# Fitting a minibinder to an RNA 2',3'-cyclic phosphodiesterase

How do you hold on to a surface that mixes charge with grease? That was the problem posed by this site on an RNA 2',3'-cyclic phosphodiesterase from candidate-phyla bacteria. Arginines and lysines lay among hydrophobic side chains and exposed backbone, each calling for a different kind of partner.

Here is the target: MTSRCFVSIDLPNSVKEYLGRLAHHDIYWIKWANPKNFHITLNFLGELKPERIEEARLVLKQVAALYQPFNIKLAEVEPSRDMLWLLPEDNETLASLQDELKDKLKGARLGKRERRSYMPHILLARSKTGRNMRPVIENFSQKEFVADKINLYESELTPGSATHRLIESFPLA

And here is the 74-residue starting binder: MTAEEIIRENVRLASEAIKMFRDGDPEAGAAMRRVVRTLEENVSEEGQAEFLRRVMEENPDESEGVEMLALTFG

The two are predicted to dock like this:
């Protein structure tokens, strides 16, 4: 039995609630992400057997111990083709954390080989029809929060839905 | 075409769309929407779940693209 796993930074509930309130549910061609699922992905791990999940937990604990809590500023809602993203400001600590995690996971043969530059984002919405997402949100106020842990999640997928189940949280130093 | 034939063909098309998504192809979303529309119009809810199970089985390393495909339904 395998689990589809990923590593992320969660948003505080107050920030998730604020972002959820930006949704315009009366617009029929927009599918808004479930606010419970708002997060910033650090790494995708793919399908893992239980023993590999245990190895991932050890790596995550090790990496989390290398970083102190740090501030993330959510700066800009960006429409891109048929998606609506929320982008943090450039953040050297976040980039370093992601890169360190990638390297340690690769060394444990857990991470997937990735050649693209890391681009942190939160998915807010998708177009159901391919209609342009611009300009859907005009009232976003910048939000900040302290990232103080990284999380290991299992993803369960059904048509139209994604459920993310927390496996373990790893506090930063 | 039978439901099985439709599912099988669209598992191939979904895997192609997922590769497009991985590669940053701007047409990946449209490709996913075409696959999902075909499934929704021609295949039962149980068949749609079976379709997704097969897509996941065929693409174990494509976590993000598979999730985006799943979320394209509805």
């Amino acid at each position: 039995m395998t689990s589809r796993c990923f590593v992320s930074i969660d948003l505080p509930n107050s920030v998730k609630e604020y972002l959820g309130r930006l949704a315009h549910h009366d617009i029929y061609w927009i599918k808004w992400a479930n606010p419970k699922n708002f997060h910033i992905t650090l790494n995708f791990l793919g399908e893992l057997k239980p023993e590999r999940i245990e190895e991932a937990r050890l790596v995550l604990k090790q990496v989390a111990a290398l970083y102190q809590p740090f501030n993330i500023k959510l700066a800009e809602v960006e429409p891109s083709r048929d998606m609506l993203w929320l982008l943090p400001e450039d953040n050297e600590t976040l980039a370093s954390l992601q890169d360190e995690l990638k390297d340690k996971l690769k060394g444990a043969r857990l991470g997937k080989r990735e050649r693209r530059s890391y681009m942190p984002h939160i998915l807010l919405a998708r177009s159901k029809t391919g209609r342009n997402m611009r300009p859907v949100i005009e009232n976003f106020s910048q939000k900040e929060f302290v990232a103080d842990k990284i999380n290991l999640y299992e993803s369960e997928l059904t048509p139209g839905s994604a459920t993310h189940r927390l496996i373990e949280s790893f506090p930063l130093a | 075409m039978t439901a099985e034939e439709i599912i099988r063909e669209n598992v191939r098309l979904a895997s192609e769309a997922i590769k497009m998504f991985r590669d940053g192809d701007p047409e990946a979303g449209a490709a996913m929407r075409r696959v999902v529309r075909t499934l929704e119009e021609n295949v039962s809810e149980e068949g749609q779940a079976e379709f997704l199970r097969r897509v996941m089985e065929e693409n174990p390393d494509e976590s993000e693209g598979v999730e985006m495909l799943a979320l394209t339904f509805g």

Every structure and effect you will meet was computed from a predicted interface, and none was measured. Each round mutated the best binder so far, which I will call the template.

## Round 1: P60K

In silico, P60K raised affinity for the target. In this binder loop, proline and lysine alike rested against target Glu47 and shared a backbone hydrogen bond with it. The gain came nearby, where the backbone of binder Glu62 now bonded to target Arg4. Perhaps removing the rigid proline let the loop settle. This variant became the template.

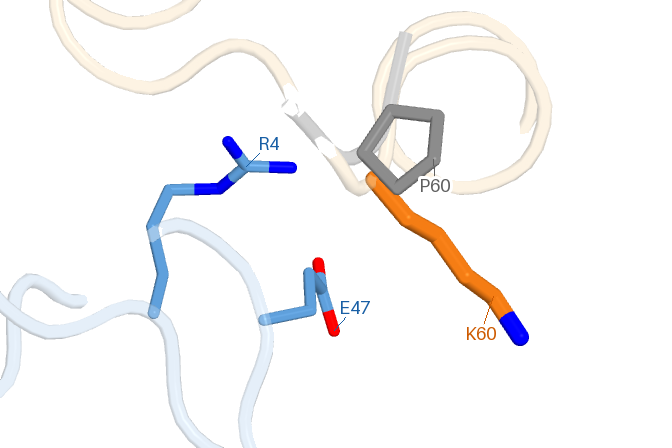
P60K with target Arg4 and Glu47; in close-ups, the old side chain is gray, the new one orange and the target's residues blue. In every panel, a dashed line is a polar contact in that particular model; the text counts only contacts that most of the models share.

## Round 2: L52F and A70L

With L52F and A70L, the interface was predicted to bind far worse. Binder Leu52, in helix 3, had lain against target Leu157, Thr158 and Pro159. Binder Ala70, in helix 4, had touched that same leucine and bonded backbone to backbone with target Gly160. Two larger side chains may have crowded one patch, but no reliable pose emerged to show it. The template stayed.

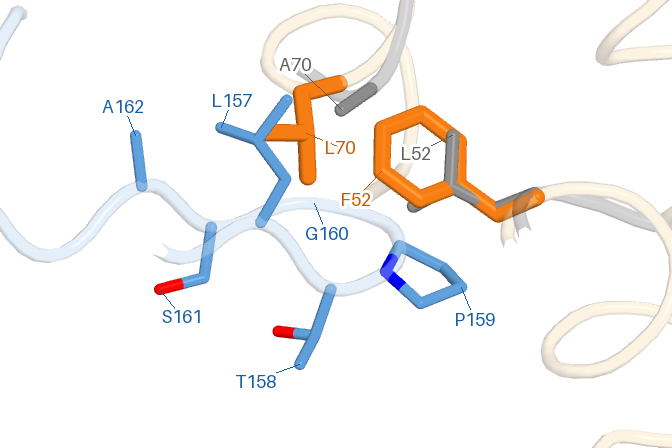
L52F and A70L, overlaid on the template's pose, with target Leu157 through Ala162.

## Round 3: F73E

When F73E was introduced, the computed verdict was severe impairment. Near the binder's C-terminus, Phe73 had covered target Pro159 while its backbone bonded to target Lys31. A carboxylate is a poor substitute for an aromatic ring against proline, which may be why the variant could not be placed convincingly. Phenylalanine stayed.

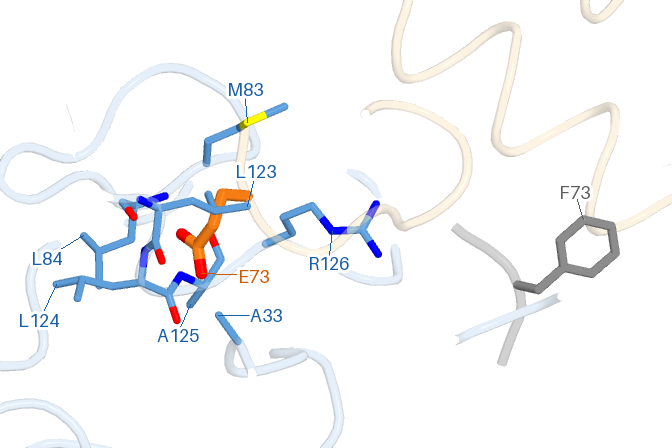
F73E, overlaid on the template's pose, with target residues including Met83, Leu123 and Arg126.

## Round 4: L52H and F73Q

L52H with F73Q sharply lowered modelled affinity, and the pair was dropped. Both replaced hydrophobic binder residues touching target Pro159 with polar ones. Losing that nonpolar cover is a plausible cause, though the pose was uncertain and I cannot divide the blame.

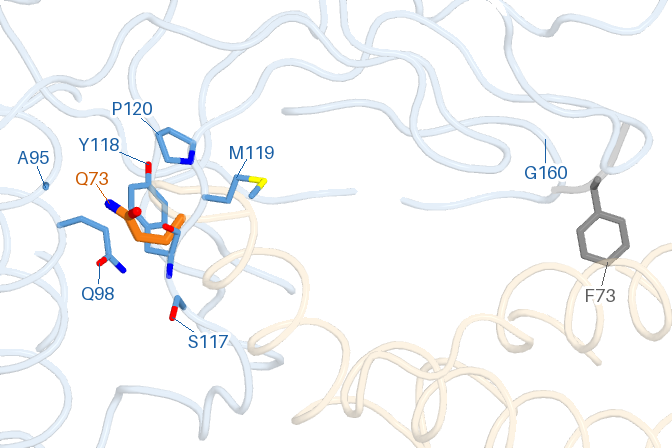
F73Q, overlaid on the template's pose, with target residues including Tyr118, Pro120 and Gly160.

## Round 5: E64D

For E64D, the predicted interface bound worse. Glu64, in binder helix 4, had leaned on target Phe44, whereas aspartate made no lasting contact. Target Arg4 also exchanged a backbone partner, binder Met56, for binder Ser63. The charge was unchanged, so the missing methylene probably cost reach. Glutamate stayed.

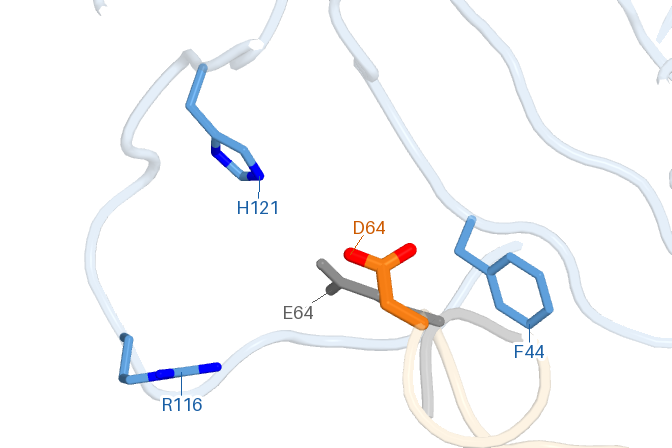
E64D with target Phe44, Arg116 and His121.

## Round 6: A70L

With A70L alone, the predicted verdict was a large impairment. Notice that leucine touched more than alanine had, spanning target Leu157 through Ala162 and keeping the bond to Gly160. But although binder Ser63 gained a bond to target Arg4, binder Glu62 and Val66 lost their hold on it, and binder Glu67 lost its bond to target Ser155. The extra bulk probably displaced the helix, and could by itself account for round 2. Alanine stayed.

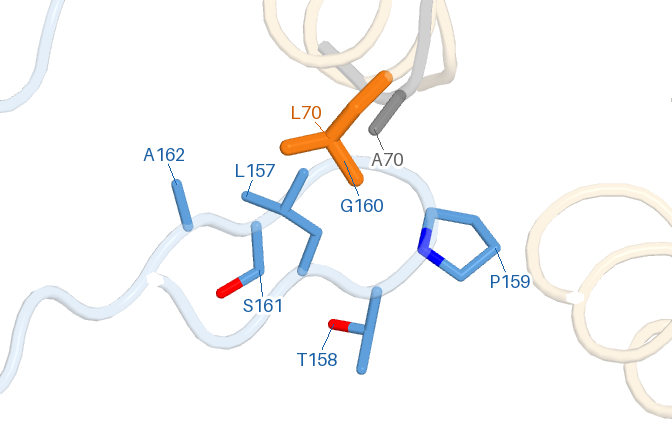
A70L with target Leu157 through Ala162.

## Round 7: R33K

In silico, R33K reduced affinity. From binder helix 2, Arg33 had formed a salt bridge with target Asp82 and rested on target Thr129. Lysine merely brushed target Lys128 and Thr129, while binder Met56 lost its bond to target Arg4 and binder Lys60 left target Glu47. Positive charge alone apparently could not replace arginine's longer reach and forked tip, so I carry the same template forward.

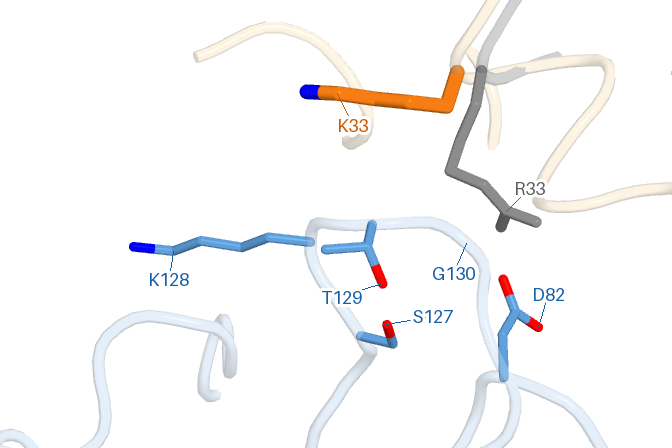
R33K with target Asp82 and Ser127 through Gly130.

## Round 8: R33N and F73Q

The variant with R33N and F73Q was expected to bind much worse and was set aside. Short, neutral asparagine could not make a salt bridge to target Asp82, and glutamine removed the ring covering target Pro159. Either loss might have mattered, and there was no trustworthy pose to inspect.

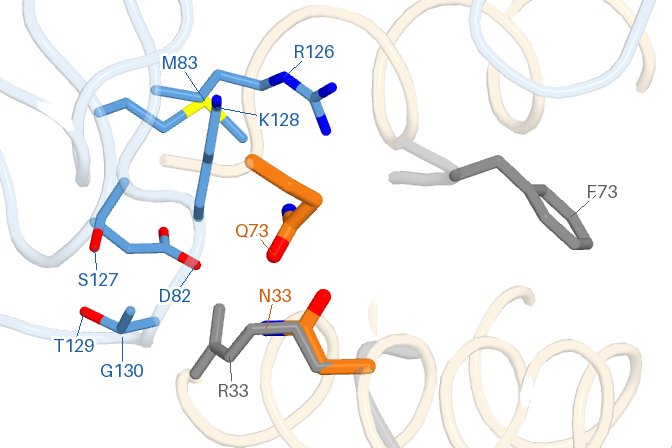
R33N and F73Q, overlaid on the template's pose, with target Asp82, Met83 and Arg126 through Gly130.

## Round 9: E27K and D61T

When E27K and D61T went in, the computed verdict was impairment. Binder position 27, in helix 2, had no persistent target contact either way. In the binder loop, Asp61 had formed a salt bridge with target Lys112, which threonine only grazed. That loss is the visible suspect, despite a new bond from binder Arg37 to the backbone of target Lys128, but the charge reversal at 27 may also have contributed. Neither mutation was kept.

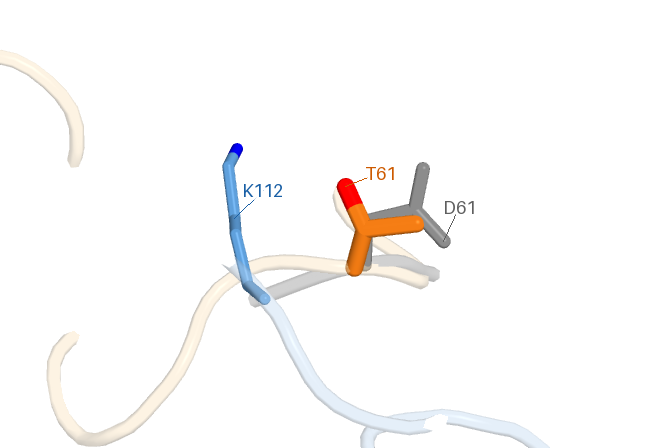
D61T with target Lys112.

## Round 10: E64Y

E64Y cut modelled affinity steeply. You might expect an aromatic ring to suit target Phe44, where binder Glu64 had rested, yet no dependable pose resulted. Taken with aspartate, this suggested that the position needed glutamate's particular length and shape. The template stood.

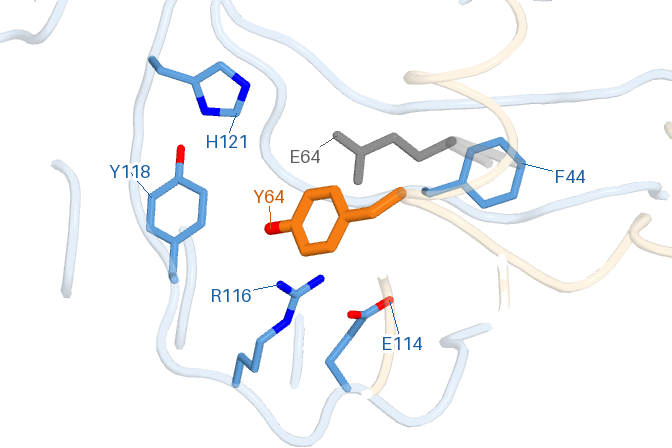
E64Y with target Phe44, Glu114, Arg116, Tyr118 and His121.

## Round 11: K60P and T72E

With K60P and T72E, the interface was predicted to bind worse. In binder helix 4, Thr72's hydrogen bond to target Arg126 became a salt bridge, but binder Met68 stopped packing against that arginine. Restoring proline preserved the contacts with target Glu47 and removed binder Glu62's bond to target Arg4, mirroring round 1. The reversal may explain the decline, so glutamate's own effect remained unclear. Both mutations were dropped.

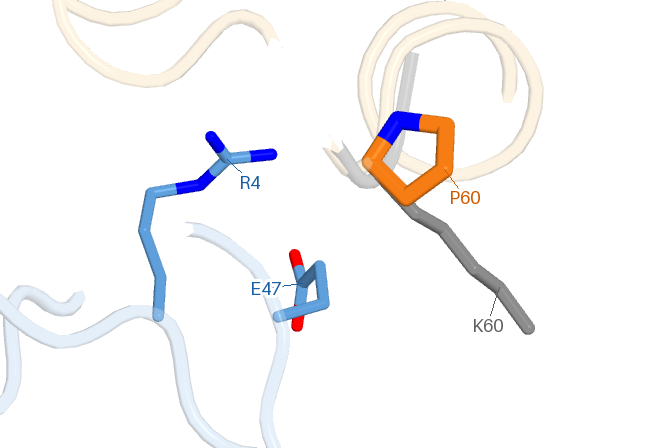
K60P with target Arg4 and Glu47.

## Round 12: E64V and A70S

Once E64V and A70S were introduced, the predicted verdict was heavy impairment. Valine put a short, branched side chain where binder Glu64 had reached target Phe44, and serine put a hydroxyl where binder Ala70 had met target Leu157. Either could have fitted poorly, but the pose was too uncertain to say. The template was unchanged.

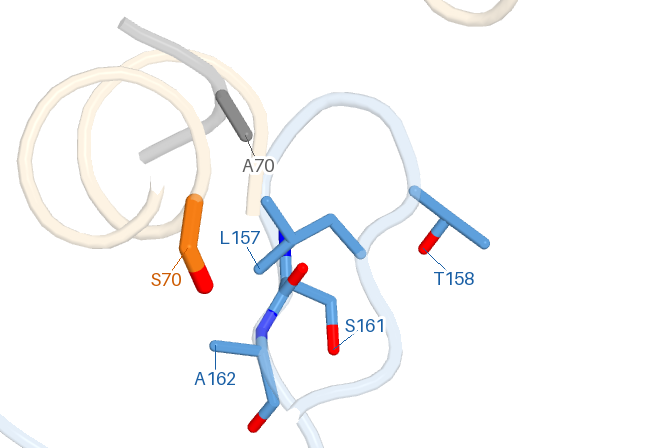
A70S, overlaid on the template's pose, with target Leu157, Thr158, Ser161 and Ala162.

## Round 13: D23Q and S63G

In silico, D23Q with S63G raised affinity. In binder helix 1, Asp23's salt bridge with target Arg115 gave way to a glancing contact with target Arg116. In helix 4, Ser63 had touched target Phe44 and bonded to the backbone of target Gly46; glycine instead offered its backbone to target Arg4.

Binder Glu64 moved from target Phe44 to hydrogen-bond with target His121, while binder Met56 and Lys60 lost their backbone bonds to the target. Glycine may have allowed a better seating of the helix, though neither mutation was tested alone. Together they became the template.

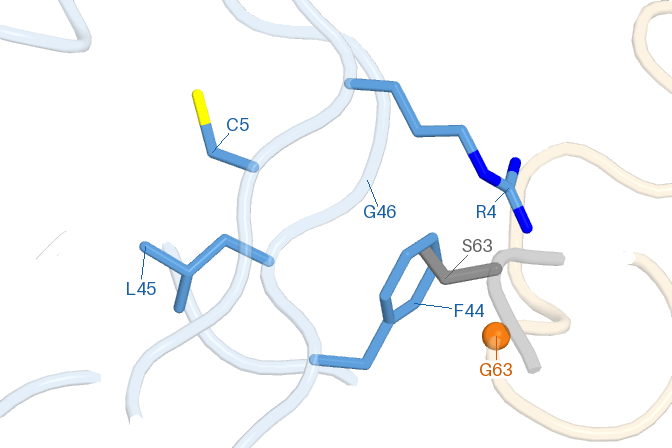
S63G with target Arg4, Cys5, Phe44, Leu45 and Gly46.

## Round 14: E62D and G63A

For E62D with G63A, the modelled interface bound far worse. Binder Glu62 and Gly63 had both held target Arg4 through their backbones. A shorter acid or an added methyl could have disturbed that geometry, but without a credible pose this was conjecture. Neither was retained.

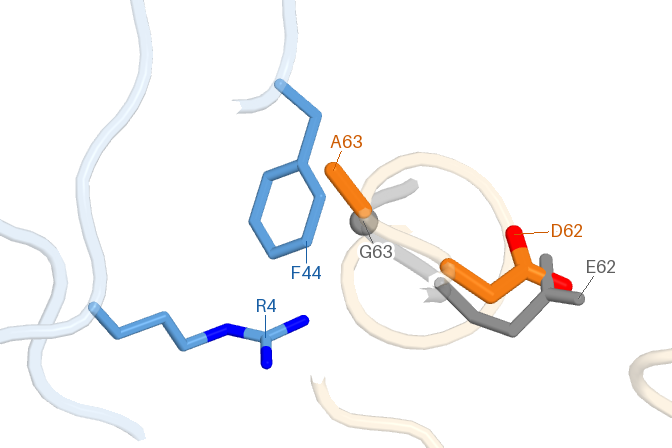
E62D and G63A, overlaid on the template's pose, with target Arg4 and Phe44.

## Round 15: E64D and L71Y

When E64D and L71Y were combined, the computed verdict was major impairment. Aspartate lost binder Glu64's hydrogen bond and scarcely reached target His121, again suggesting it was too short. Further along helix 4, tyrosine kept Leu71's backbone bond to target Lys31 but lost its packing on target Ser161 and Ala162. Both may have contributed, and the template stayed.

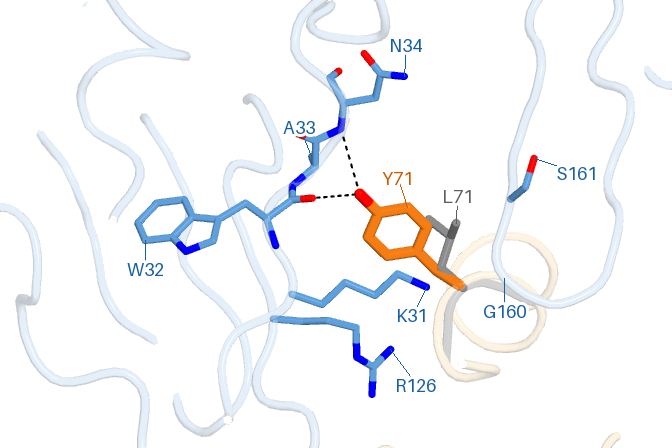
L71Y with target residues including Lys31, Arg126, Gly160 and Ser161.

## What this target wants

The best design came from round 13 and carried D23Q, P60K and S63G. It was predicted to bind better than the start, with a confidently modelled interface.

Here is its sequence: MTAEEIIRENVRLASEAIKMFRQGDPEAGAAMRRVVRTLEENVSEEGQAEFLRRVMEENKDEGEGVEMLALTFG

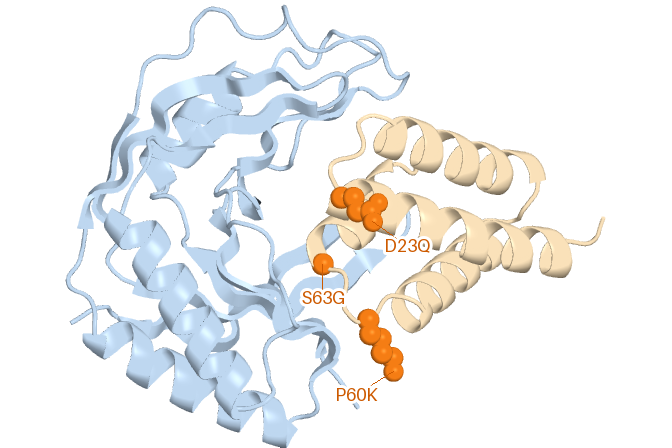
The final complex, with the target pale blue, the binder pale orange and the side chains that differ from the start as orange spheres.

So what should you take home? The predictions favored an interface carried by binder helix 4 and its flanking loops. Around target Leu157 and Pro159, they favored hydrophobic Leu52 and Phe73 beside a small Ala70, with Leu71 on target Ser161 and Ala162. Binder Met56, Glu67 and Met68 also made contacts but were never varied.

For polar partners, they favored reach: binder Arg33 to target Asp82, and binder Glu64 to target His121. They also favored the designs that kept binder Asp61 near target Lys112 and Thr72 at target Arg126. Near target Arg4, they preferred lysine to proline at binder position 60, with Glu62 and Gly63 offering their backbones, though glycine's gain came only alongside Gln23.

They argued against bulk at binder position 70, polar replacements at 73, and shortened side chains at 33 or 64, as well as tyrosine at 64. Extra contacts and conserved charge were not enough to preserve predicted binding when the fit changed.